Q: The target is a putative pre-16S rRNA nuclease from unclassified Candidatus Saccharibacteria, possibly a single domain of it.

Target sequence: MIRIVMILAIDWGKKRMGCARADARARLPEPFGSFVHDDDIFQQIRSTVKAQQVGIIVVGLPRNMSGEETRQSREVRRFVAELKNQLQCPIVLQDETLTSHYTGELRQRFPHADTDSLAATLILGDYLQSI

Starting minibinder: SEEIERMLEEVVRVYRENPLALGEEEIELLRRIAEMADLSEEERERANRAVQRMMMAKQNGEEDEYHKQFMILLRLFSQ

A: Every structure and outcome here is computed, not measured in a lab.

Q: What does Leu8Lys + Glu17Tyr do in the binder's first helix?

A: The modelled interaction gets much weaker. Leu8 rests against the target's Ile2, and Glu17 grazes its Gln88, but neither replacement holds a steady contact. Trading a hydrophobic contact for a charge may be the cost, though the mutations aren't tested separately. The starting design remains the parent sequence.

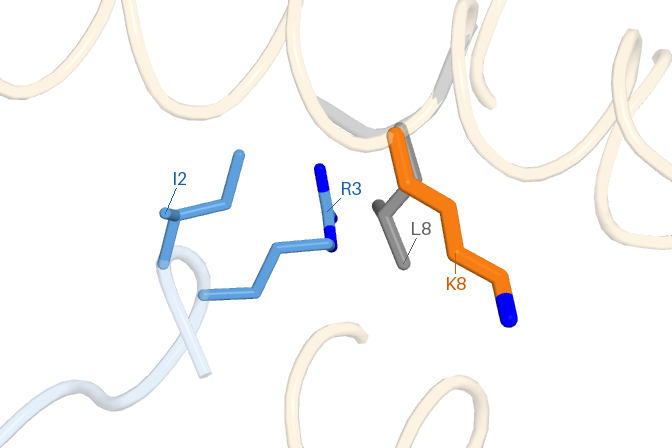
Leu8Lys near the target's Ile2 and Arg3, with the old side chain gray, the new one orange and target residues blue. Each close-up shows one of several predicted models, with close polar atoms joined by dashes; the description keeps to bonds found in a majority of the models.

Q: And Lys68His, in the fourth helix?

A: It weakens the modelled interaction and is dropped. Lys68 lies against the target's Ser130. Histidine keeps that contact, hydrogen-bonds to the serine's backbone and reaches the target's Ile131, so the contacts don't explain the decline.

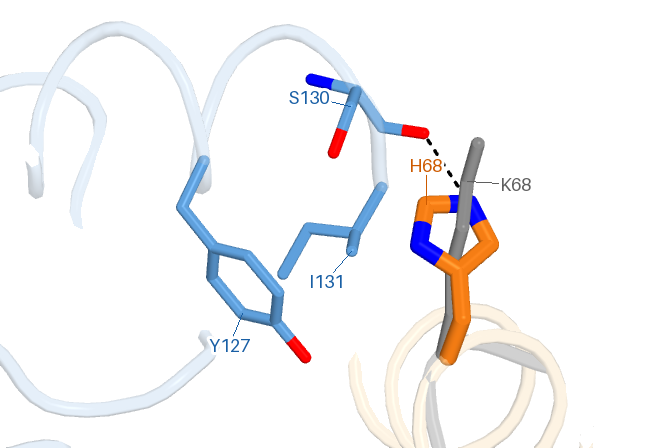
Lys68His with the target's Tyr127, Ser130 and Ile131.

Q: What about Leu74Arg + Arg75Asn, farther along that helix?

A: The modelled interaction becomes far weaker, with no reliable bound arrangement. In the parent sequence, Leu74 touches the target's Val5, while Arg75 hydrogen-bonds to the target backbone at Ala24, Ala26, Leu128 and Ile131. Asparagine is probably too short to span those sites, and a charge may suit Val5 poorly. Neither mutation stays.

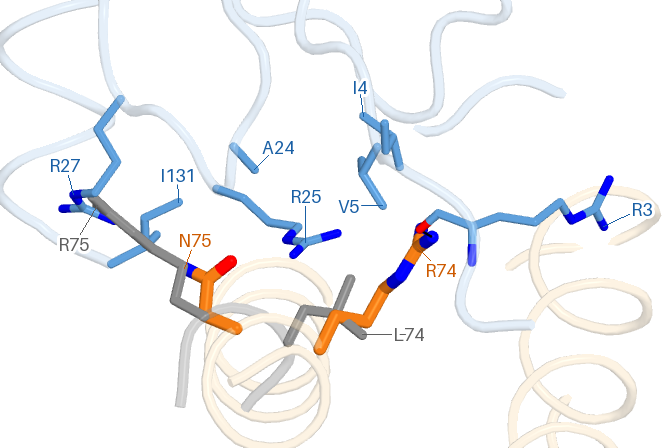
Leu74Arg + Arg75Asn near the target's Val5, Ala24, Arg25 and Ile131.

Q: How does Arg16Ile + Phe77Gln fare?

A: The modelled interaction weakens, so the pair is discarded. Like Arg16, isoleucine only skims the target's Gln53 to Gly55, now brushing its Arg3 and Val5 too. Position 77 swaps a faint contact with the target's Ile2 for one with Arg25. Contacts elsewhere shift both ways, leaving no clear cause.

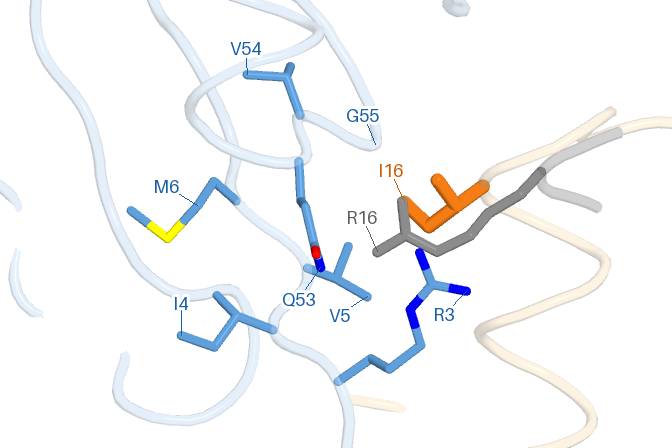
Arg16Ile beside the target's Arg3, Val5 and Gln53 to Gly55.

Q: The next round is Arg16Met + Ser78Gln. What happens?

A: The modelled interaction gets stronger, and this becomes the parent sequence. Met16 settles against the target's Val5, Gln53 and Gly55, while Gln78 keeps serine's contact with the target's Arg25. Methionine's flexible, unbranched chain may fit where arginine and isoleucine only skim, but the gain belongs to the pair.

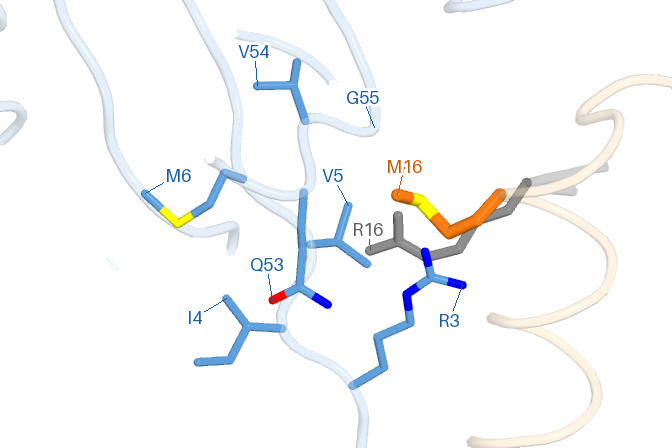
Arg16Met beside the target's Val5, Gln53 and Gly55.

Q: What comes of Val12Gln + Met71Tyr?

A: A weaker modelled interaction, and neither is kept. Position 12, in the first helix, remains marginal. In the fourth, Tyr71 retains methionine's contacts with the target's Ile7, Ile56 and Ile131, and adds Val5, Ala24 and a hydrogen bond to Gly55's backbone. However, the binder's Met16 and Leu74 both lose the target's Val5, suggesting the ring crowds its neighbours.

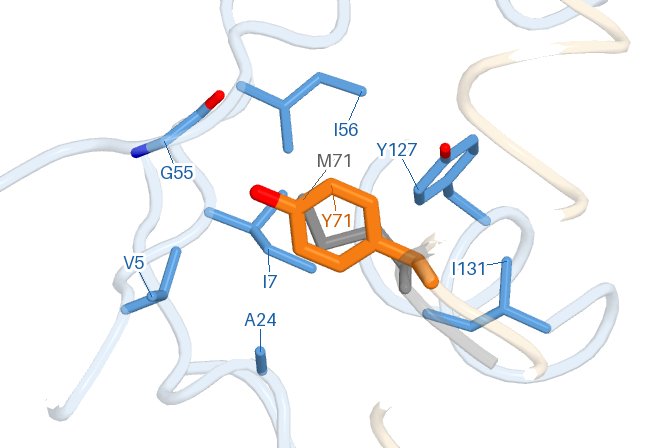
Met71Tyr among the target's Val5, Ile7, Gly55, Ile56 and Ile131.

Q: And Tyr15Leu + Arg75Gln?

A: The modelled interaction is much weaker, with no dependable placement of the binder, so the parent sequence stands. Tyr15 only brushes the target's Gly55 and Pro90, making Arg75 the likelier loss. Glutamine can donate hydrogen bonds, but lacks arginine's reach and broad, charged tip.

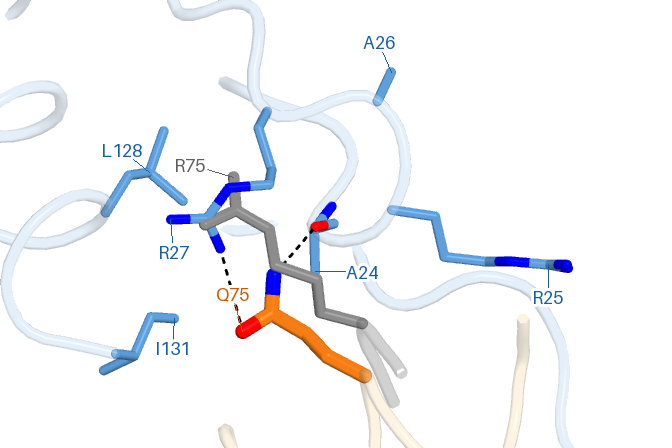
Arg75Gln near the target's Ala24, Ala26, Leu128 and Ile131.

Q: What about Asp64Leu + Arg75Leu, both in the fourth helix?

A: Again the modelled interaction weakens sharply, and no convincing complex emerges. Asp64 ordinarily touches the target's Val92, and leucine's side chain cannot make any of Arg75's hydrogen bonds. Every discarded pair that removes Arg75 behaves this way, which implicates the arginine without isolating it.

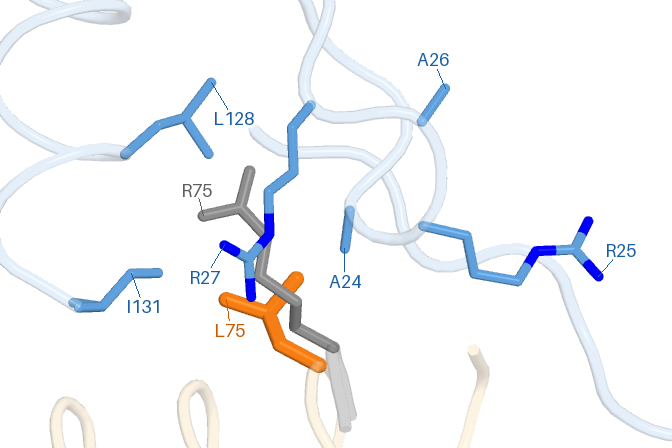
Arg75Leu near the target's Ala24, Ala26, Leu128 and Ile131.

Q: What does Pro19Trp do in the loop after the first helix?

A: It leaves the modelled interaction about the same, and proline stays. Either residue leans on the target's Pro90. A few contacts appear elsewhere, including a salt bridge from the binder's Glu63 to the target's Lys84, without evident benefit.

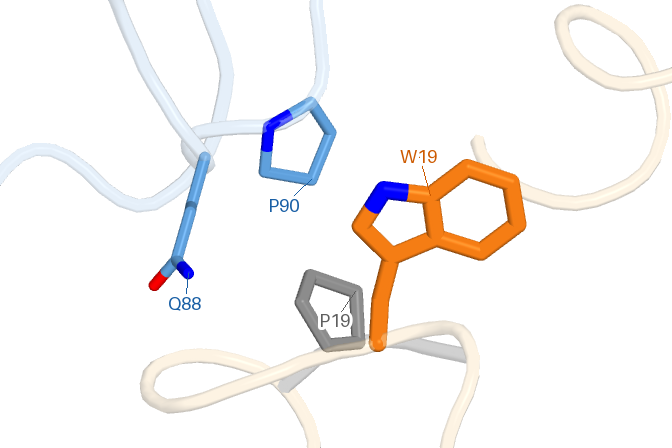
Pro19Trp with the target's Gln88 and Pro90.

Q: And Leu74Met alone?

A: The modelled interaction gets far weaker, so leucine is retained. Leu74 touches the target's Val5 and Ala24, but methionine holds only Val5. Next door, the binder's Arg75 loses its hydrogen bonds to the target's Ala24 and Ile131. Leucine's branched shape may seat this end of the helix better.

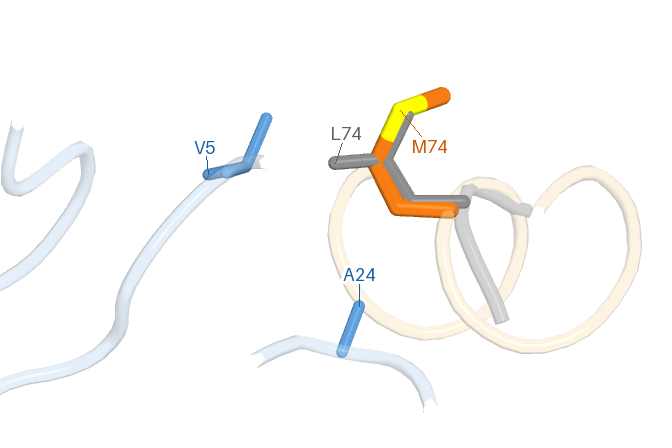
Leu74Met with the target's Val5 and Ala24.

Q: How does Arg13Glu + His67Ala turn out?

A: This strengthens the modelled interaction and gives a new parent sequence. Arg13, in the first helix, has no steady partner, whereas glutamate forms a salt bridge with the target's Arg3. In the fourth helix, Ala67 keeps histidine's contacts with the target's Ile56 and Pro90 but gives up Val92. The binder's Tyr15 also gains a hydrogen bond to the target's Gly55 backbone.

Charge pairing and a closer fit could both contribute. Arg75 loses the same bonds as in the previous round, so their loss alone probably doesn't explain that decline.

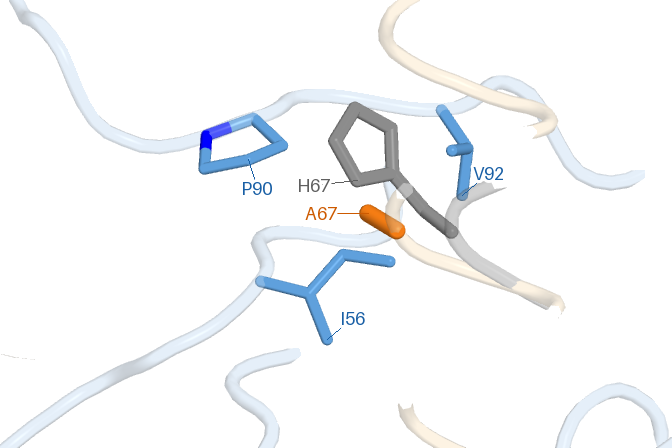
His67Ala with the target's Ile56, Pro90 and Val92.

Q: What about Glu5Arg + Val12Lys, in the first helix?

A: The modelled interaction turns much weaker, and both are dropped. Position 5 nearly lets go of the target's Ile2. Lys12 loses valine's contact with that isoleucine and hydrogen-bonds to the target's Arg3 backbone, but brings its charge near the target's Arg25. The binder's Glu13 loses its salt bridge too. Extra positive charge seems ill suited beside these arginines.

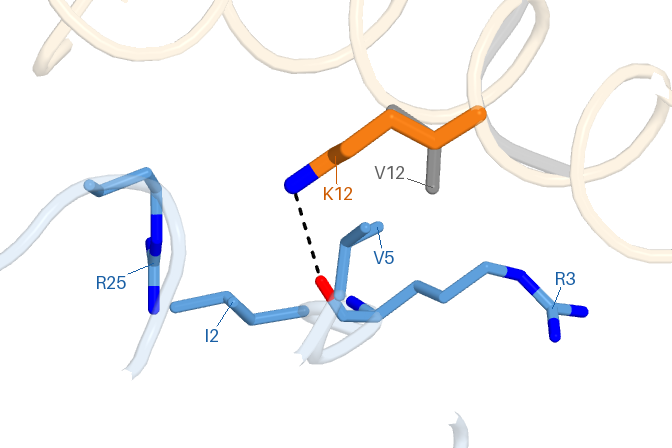
Val12Lys with the target's Ile2, Arg3, Val5 and Arg25.

Q: And Asp64Asn + Met71Ile?

A: There is no real change in the modelled interaction, and the parent sequence stays. Asn64 still touches the target's Val92. Ile71 keeps the target's Ile56 and exchanges Val5 and Ile7 for Ala24, Tyr127 and Ile131, apparently trading one set of hydrophobic contacts for another.

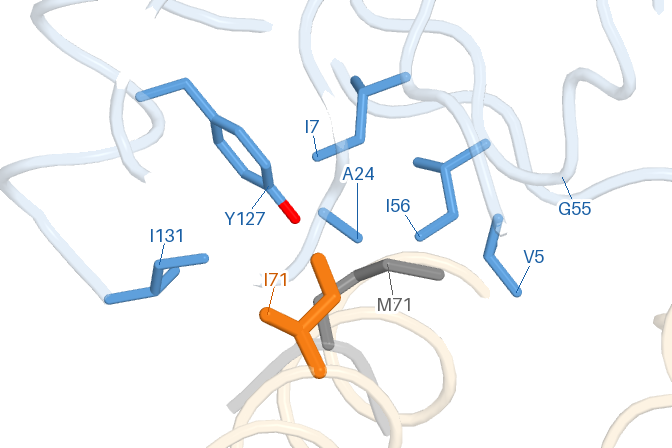
Met71Ile among the target's Val5, Ile7, Ala24, Ile56, Tyr127 and Ile131.

Q: What does Val12Ala do?

A: The modelled interaction gets weaker, so valine remains. It nestles against the target's Ile2 and Arg3, while alanine only grazes the target's Val5. A lone methyl group is probably too small to fill the space.

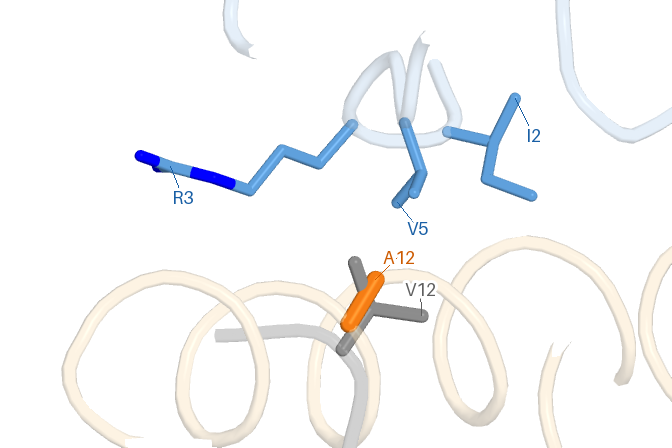
Val12Ala with the target's Ile2, Arg3 and Val5.

Q: What happens with Lys68His on the current parent sequence?

A: This time the modelled interaction gets stronger, and the mutation is carried forward. Lys68 here touches the target's Ile131, whereas histidine lies against the target's Tyr127 and hydrogen-bonds to it. In the second round, it bonded to the target's Ser130 instead. The intervening mutations, perhaps neighbouring His67Ala especially, may let the ring find a better partner.

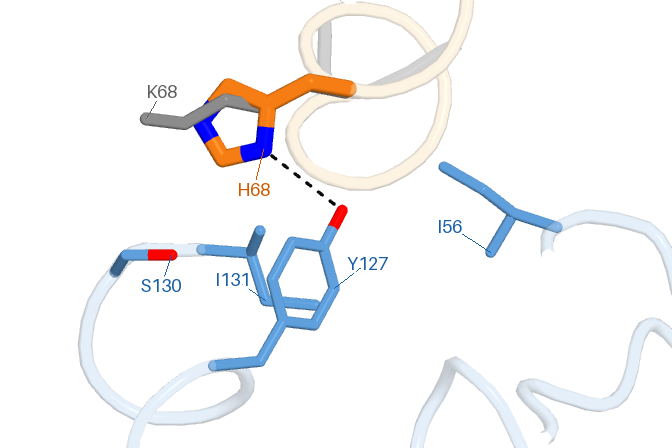
Lys68His with the target's Tyr127, Ser130 and Ile131.

Q: And Leu29Lys + Asn48Phe, in the second and third helices?

A: The modelled interaction is essentially unchanged, and the pair isn't adopted. Neither position makes steady contact with the target, before or after.

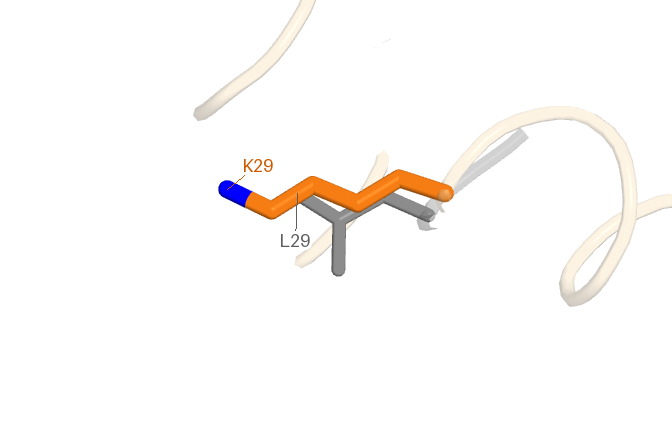
Leu29Lys, with no target residue near enough to draw.

Q: What about Glu5Met + His68Met?

A: The result is a far weaker modelled interaction. Met5 sits more firmly on the target's Ile2 than glutamate does, but Met68 abandons the target's Tyr127 for Ile131, which the binder's Met71 no longer touches. Losing histidine's ring and hydrogen bond is a plausible cause, though not an isolated one. Both mutations are discarded.

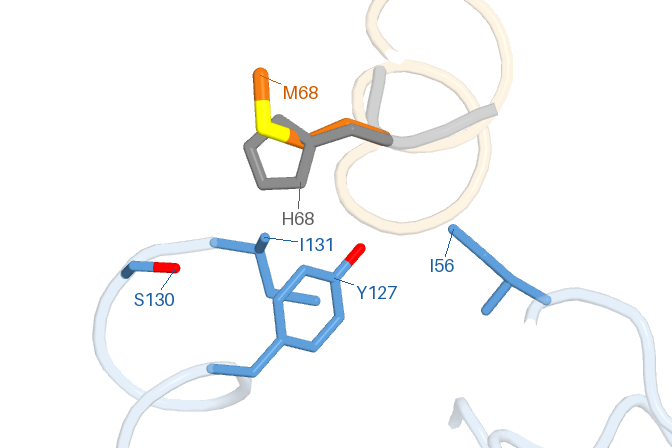
His68Met with the target's Tyr127, Ser130 and Ile131.

Q: Which design is best overall?

A: The one carrying Arg13Glu + Arg16Met + His67Ala + Lys68His + Ser78Gln. Its modelled interaction is much stronger than the starting design's, and its interface is confidently predicted.

Final sequence: SEEIERMLEEVVEVYMENPLALGEEEIELLRRIAEMADLSEEERERANRAVQRMMMAKQNGEEDEYAHQFMILLRLFQQ

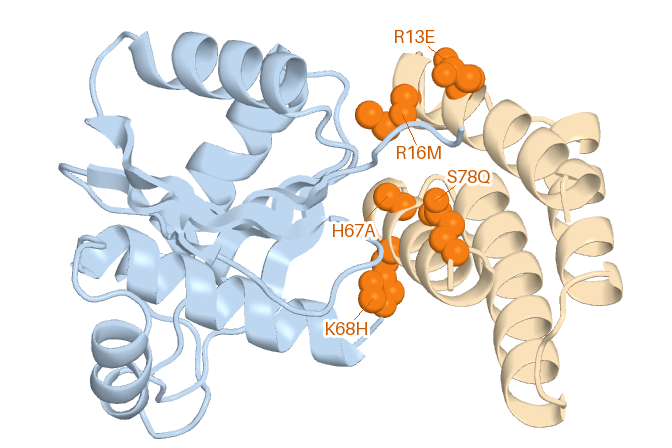
The final complex, with the target pale blue, the binder pale orange and side chains that differ from the start as orange spheres.

Q: What does this target want from a binder?

A: The predictions favor an interface carried by the first and fourth helices. On the first, they favor hydrophobic Leu8 and Val12 against the target's Ile2, acidic Glu13 opposite its Arg3, and flexible Met16 by its Val5 and Gly55, with Tyr15 bonding to the Gly55 backbone.

On the fourth, they favor small Ala67 by the target's Ile56 and Pro90, and methionine or perhaps isoleucine at 71 on the hydrophobic patch around that Ile56. Branched Leu74 covers the target's Val5 and Ala24, and long Arg75 reaches its Ala26 backbone. His68 suits the target's Tyr127, but helps only with the other retained mutations present. Several of these preferences rest on paired changes.

The predictions argue against replacing Arg75, putting methionine at 74 or shrinking Val12. More tentatively, they disfavor a bulky ring at 71 and added positive charge near the target's Ile2, Arg3 and Arg25.